Designing a Minibinder for an Archaeal PadR Regulator

The target is a PadR family transcriptional regulator from Archaea, or possibly one domain of it.

Target sequence: MELARYTVRGLIGSVILHLLYRNPMHGYEIVNRIKELTGHSFGPGTIYPILYRMEEHGLIKSSWKKIGKRRMIKLYSLTEKGVETLNELKVLWREKLVKLIHSIIGH

The site is mostly helical, bringing the target's first residues together with a middle stretch around R53 and its C-terminal end. The binder is a helical protein of 65 residues.

Starting binder: MDEILQEASDLAKKYRKDEAEQDKYVDSTLKDPKASPKDKLIALLGLHLGIMNKALGEDDEEDDQ

Here is the predicted structure of the unmutated complex.
């Protein structure tokens, strides 16, 4: 893959926003869902730094969930800023997608 | 596909400090009968990436080593 890292980060970041809008997820679940949606395997070495940056900039937040006597897992969820960012993307695509599709398929 | 995404990324960088101007560019491109469907896709993806790069605290060029 020859895409620059910052381009992948922007694209994958938006997929993460979409996934977390539906429900909170732990990191492993996010990695698997991205592979399913994109058809491309972005390993934990790519996805976890993106999650870290998204949390650092307030798009997502994490909380610890107990899953046994001594085990905790980190769950990610959207912040209000994360929801606002996703809404900007939704407005962009919903308002302009019909025009784009018609242009691409030759109407 | 890599070329389309790269051109979209370049547009996002070009307008990163002027979102209003990027919006004008995208709207005019979508209405321009001389713009190809590829150019229109690049313009929309550039706006998408611009939104995301701003939200991620963008300094992508300084993050490159």
């Amino acid at each position: 893959m020859e895409l620059a890292r910052y381009t992948v980060r922007g694209l994958i970041g938006s997929v993460i926003l979409h996934l977390l809008y539906r429900n909170p997820m732990h990191g492993y679940e996010i990695v698997n869902r991205i592979k399913e949606l994109t058809g491309h395997s972005f390993g934990p070495g790519t996805i976890y730094p993106i999650l870290y940056r998204m949390e650092e900039h307030g798009l997502i937040k994490s909380s610890w969930k107990k899953i046994g006597k001594r085990r905790m897992i980190k769950l990610y969820s959207l912040t209000e800023k994360g929801v606002e960012t996703l809404n900007e993307l939704k407005v962009l695509w919903r308002e302009k997608l019909v025009k784009l599709i018609h242009s691409i398929i030759g109407h | 596909m890599d070329e389309i995404l790269q051109e979209a990324s370049d547009l996002a960088k070009k307008y990163r400090k002027d979102e209003a101007e990027q919006d004008k560019y995208v709207d005019s491109t979508l209405k321009d009968p001389k713009a190809s469907p590829k150019d229109k896709l690049i313009a929309l993806l550039g706006l998408h990436l611009g939104i995301m790069n701003k939200a991620l605290g963008e300094d992508d060029e300084e993050d490159d080593q």

All structures and outcomes here are computed by prediction, not measured.

Round 1. The changes are L56→E + D63→G. Binder L56 packs against target R9, R53, M54 and L59, while D63 only grazes target R5. Under this pair, predicted affinity falls sharply, and the starting design remains the current lead. The model finds no reliable docking arrangement. Burying a charge beside target M54 and L59 is a plausible cause, though glycine may also loosen the binder's fourth helix.

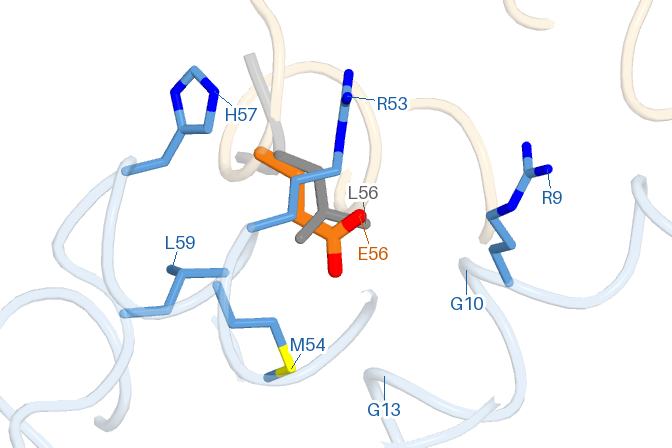
L56→E near target R9, R53, M54 and L59, with the old side chain gray, the new one orange and target residues blue. The close-ups each come from a single predicted structure, whose polar contacts are dashed; only those that persist from model to model count as bonds in the text.

Round 2. L44→Q replaces a third-helix leucine resting on target W93, K96 and L100. Relative to the current lead, the predicted interaction is neither stronger nor weaker, so the change is dropped. Glutamine lies against target L92 and W93, suggesting that its unbranched carbon chain supplies enough packing.

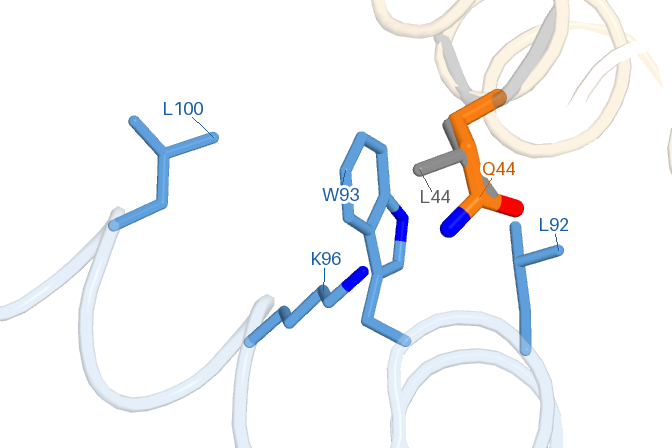
L44→Q with target L92, W93, K96 and L100.

Round 3. Next comes H48→N + L49→G. Binder H48 hydrogen-bonds to target S14 and W93 and touches L89; its neighbor L49 covers target G10 and L11. As a result of the pair, predicted affinity is lost, and neither change is kept. No dependable placement emerges. Shrinking adjacent side chains probably hollows out the interface's center, and glycine favors helices poorly.

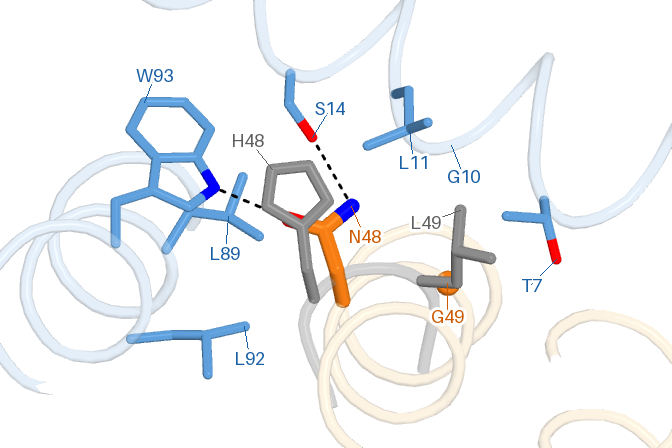
H48→N + L49→G with target G10, L11, S14, L89 and W93.

Round 4. The changes are E58→Y + E62→L. Binder E58, in a loop, brushes target R53, and E62, in the fourth helix, has no lasting partner. Next to the current lead, this variant is predicted to bind better, and both changes carry forward. Y58 packs on target R9 and R53, and L62 on target Y6. Both plausibly add buried surface, but their shares cannot be separated.

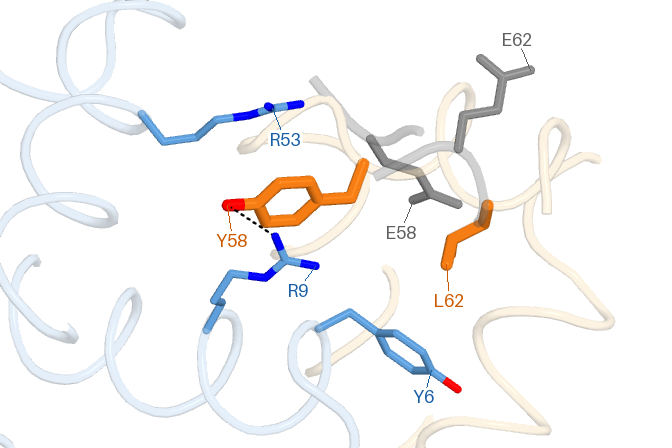
E58→Y + E62→L with target Y6, R9 and R53.

Round 5. Y58→W enlarges the ring lying against target R9 and R53. Under this change, predicted affinity moves upward, giving a new lead. Tryptophan packs on target Y6 instead, while binder L56 regains a contact with target R9 lost in round 4, and binder N53 hydrogen-bonds to the target's Y6 backbone. The broader ring probably fits Y6 better.

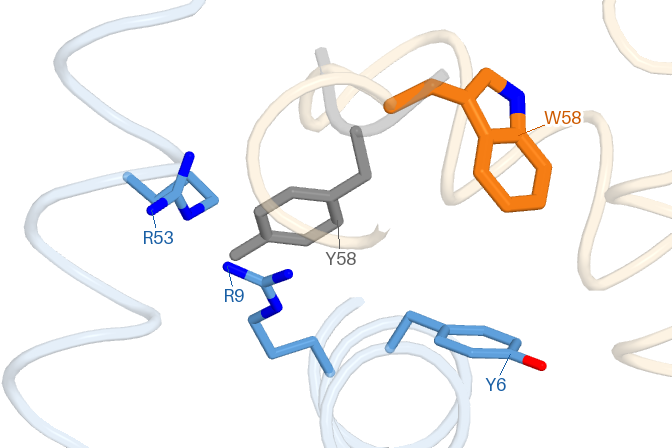
Y58→W with target Y6, R9 and R53.

Round 6. In L47→E + N53→S, the old leucine touches target L92 and the asparagine holds that backbone bond to target Y6. Relative to the current lead, the pair strengthens the predicted interaction and is kept. E47 still packs on target L92 and adds a salt bridge to target K96, as does binder D23. S53 hardly reaches target Y6, but binder S9 now hydrogen-bonds to it. Charge pairing, extra room around Y6, or both may be responsible.

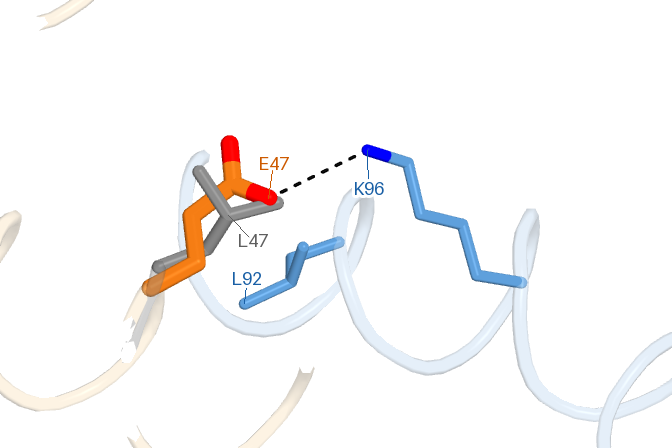
L47→E with target L92 and K96.

Round 7. L11→T + L44→I alters a binder leucine with no steady target contact and another resting on target W93, K96 and L100. Predicted affinity is lost as a result, and the lead stands. I44 touches target L92, K96, L97 and L100, but binder positions 41, 44 and 45 all leave target W93. Since glutamine was tolerated at 44, branching near the backbone may be the trouble, although T11 could also unsettle the binder's fold.

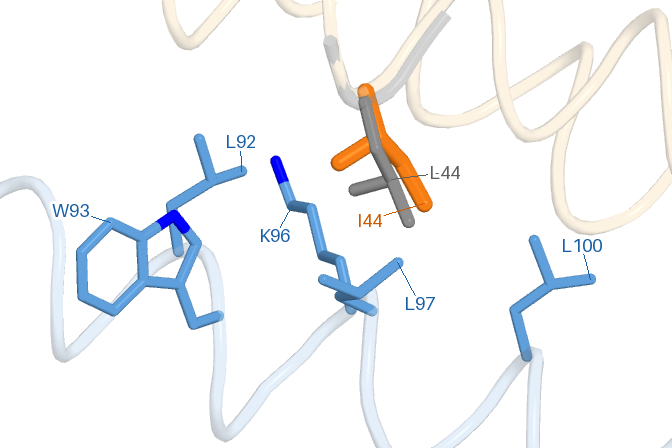
L44→I with target L92, W93, K96, L97 and L100.

Round 8. The changes are K38→A + W58→Y. Binder K38 has no regular partner, and W58 lies on target Y6. Next to the current lead, the variant is predicted to bind far worse and is discarded. A38 stays clear of the target. Y58 touches target Y6, R9 and R53, but binder S9 loses its hold on Y6, hinting that the smaller ring disturbs this corner.

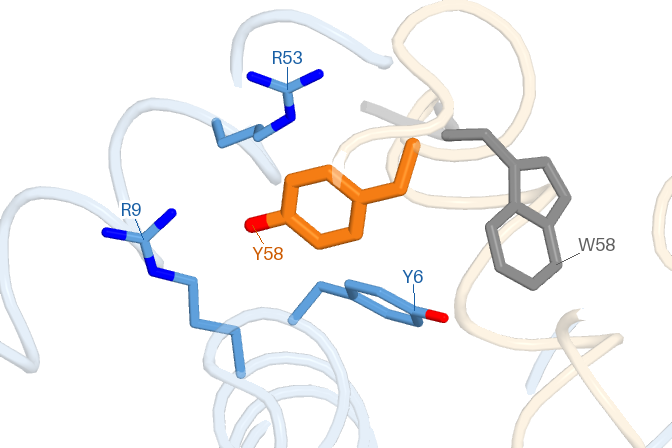
W58→Y with target Y6, R9 and R53.

Round 9. H48→N + L62→E replaces the histidine bonded to target S14 and W93 and the leucine on target Y6. Under these changes, predicted affinity drops steeply, so the lead stays. N48 keeps both hydrogen bonds but stops packing on target L89, and E62 makes no steady contact. Lost packing at either place could explain the result.

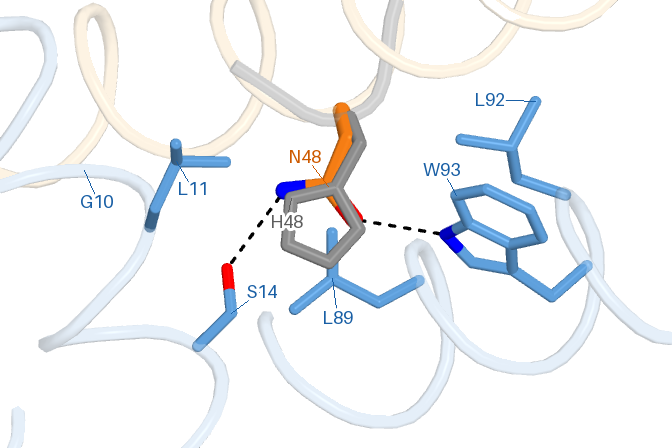
H48→N with target S14, L89, L92 and W93.

Round 10. E47→L + H48→N changes the glutamate paired with target K96 and, again, the histidine between target S14, L89 and W93. Relative to the current lead, the predicted interaction is much weaker, and the pair is rejected. L47 packs on target L92 and K96, but the salt bridges from binder positions 47 and 23 vanish. N48 retains its hydrogen bonds while trading target L89 for L92. Both losses may matter, and asparagine has not been tested alone.

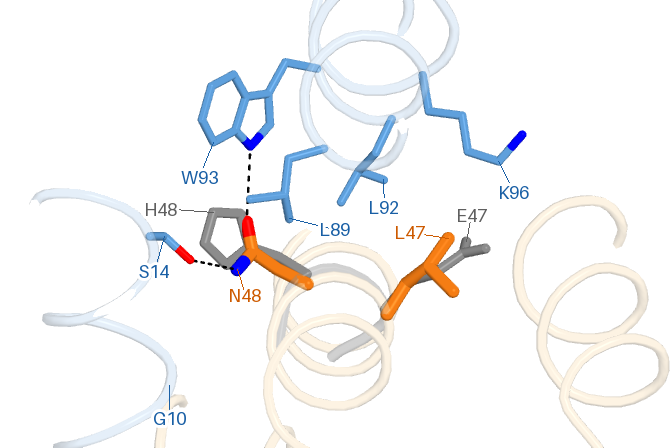
E47→L + H48→N with target S14, L89, L92, W93 and K96.

Round 11. W58→Y, by itself, swaps the ring on target Y6. As a result, much predicted affinity is lost, and tryptophan stays. Tyrosine again spans target Y6, R9 and R53, while binder S9 loses its backbone hydrogen bond to Y6 and binder L5 slips off target L3 and L11. Touching more residues apparently cannot replace a good fit. This change alone could account for round 8.

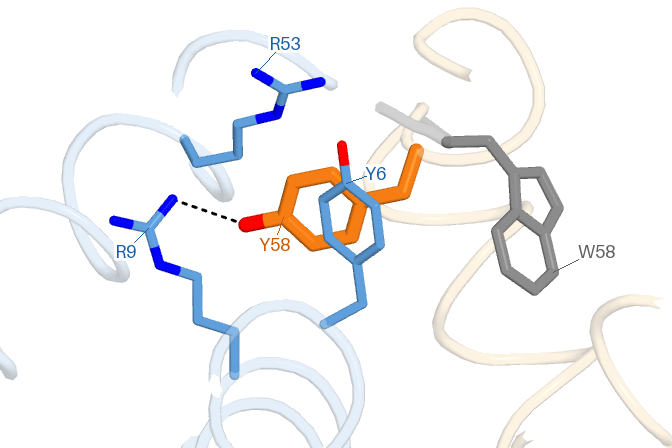
W58→Y with target Y6, R9 and R53.

Round 12. In V26→L + S53→D, the old residues lightly touch target K96 and Y6, respectively. Next to the current lead, predicted binding is far worse, and neither is retained. L26 packs on target K96 and D53 still only skims target Y6, but binder S9 loses its hydrogen bonds to Y6. A nearby charge or a crowded binder core could be responsible; the contacts do not settle which.

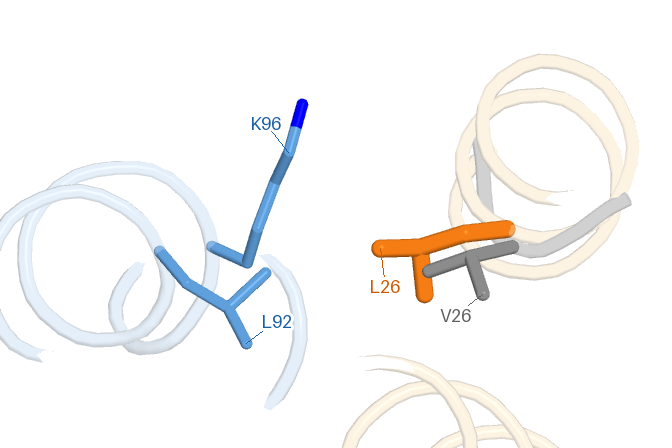
V26→L with target L92 and K96.

Round 13. The changes are S9→Q + L49→Y. Binder S9 hydrogen-bonds to target Y6 and T7, and L49 packs on target T7, G10 and L11. Under the pair, predicted affinity moves far downward, leaving the lead in place. Q9 keeps a bond to target T7 but turns from Y6 toward L3, while Y49 shifts from target G10 and L11 to Y6 and T7. The larger side chains probably overfill this space.

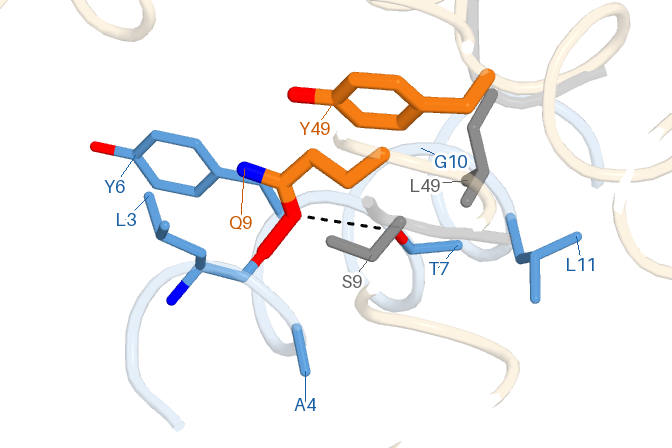
S9→Q + L49→Y with target L3, Y6, T7, G10 and L11.

Round 14. L5→F + G57→A replaces a leucine on target L3 and L11 and a loop glycine whose backbone bonds to target R53. Relative to the current lead, the pair greatly weakens the predicted interaction and is dropped. Those contacts survive and F5 adds target T7, yet binder S9 again releases target Y6. The ring may displace the binder's first helix, or alanine may strain the turn.

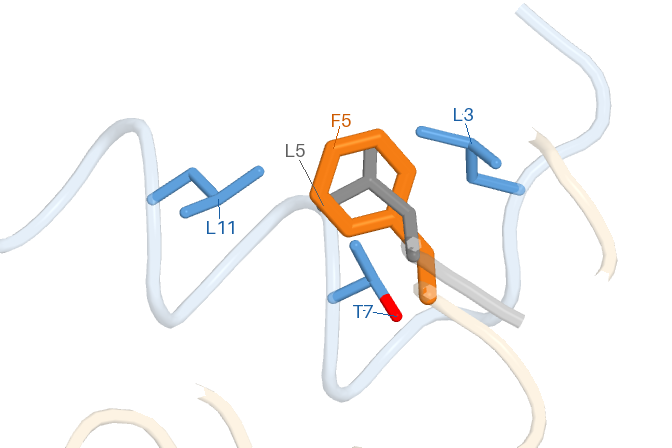
L5→F with target L3, T7 and L11.

Round 15. L56→A + W58→Y shrinks the leucine on target R9, M54 and L59 and the ring on target Y6. The result is a large loss of predicted affinity, and the lead holds. A56 keeps only its backbone bonds to target R53 and H57, and Y58 moves to target R9 and R53. Because W58→Y is so costly alone, alanine's share is unknown.

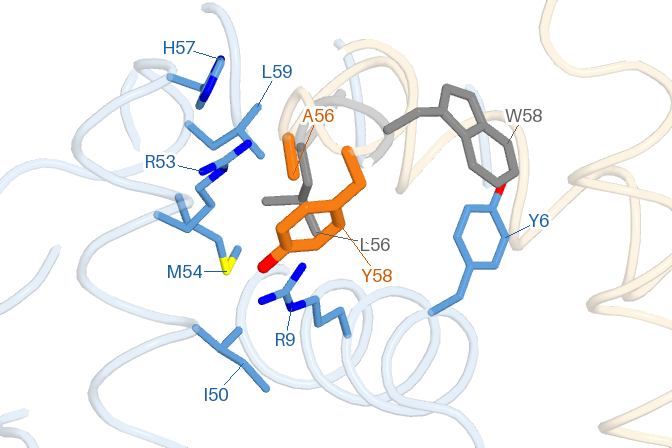
L56→A + W58→Y with target Y6, R9, R53, M54, H57 and L59.

Round 16. In L41→T + E47→T, the leucine packs on target W93, and the glutamate touches target L92 and pairs with K96. Next to the current lead, the variant is predicted to bind worse and is set aside. T41 merely grazes target L100. T47 keeps target L92, but the salt bridges from binder positions 47 and 23 disappear. Lost packing and lost charge pairing are both plausible causes.

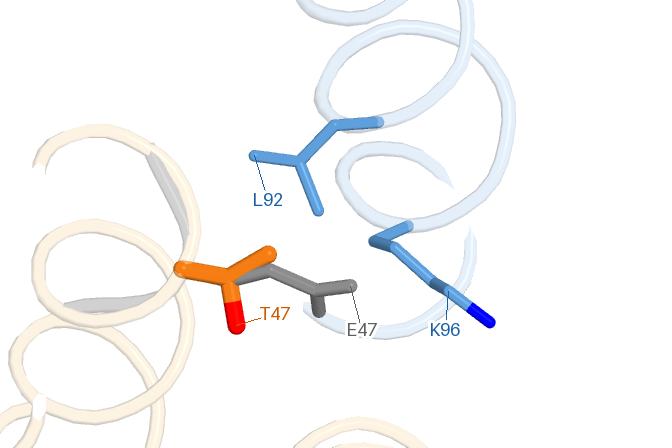
E47→T with target L92 and K96.

The best design overall comes from round 6. It carries L47→E + N53→S + E58→W + E62→L and is predicted to bind far better than the start, with a confidently modeled interface.

Final binder: MDEILQEASDLAKKYRKDEAEQDKYVDSTLKDPKASPKDKLIALLGEHLGIMSKALGWDDELDDQ

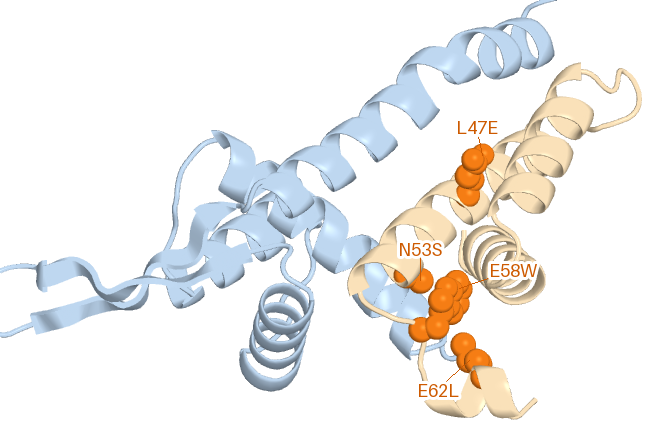
The final complex, with the target pale blue, the binder pale orange and side chains that differ from the start as orange spheres.

The predictions favor a largely nonpolar third helix: binder L41, L44 and L45 on target W93, L49 and M52 over target G10, I51 on target L89 and L92, and L56 against target M54 and L59. Position 44 also accepts glutamine. Within this face, binder H48 supplies both hydrogen bonds and packing. Acidic binder residues suit the basic edges, with D23, D27 and E47 at target K96, and D59 at target R9 and R53. Around target Y6, the favored arrangement is a small polar residue at binder position 9, leucine at 62 and, most clearly, tryptophan at 58.

The predictions argue directly against returning to tyrosine at 58. More tentatively, since these changes came in pairs, they disfavor shrinking binder positions 41, 48, 49 or 56, enlarging 5, 9 or 49, placing acids at 53, 56 or 62, and removing the acid at 47.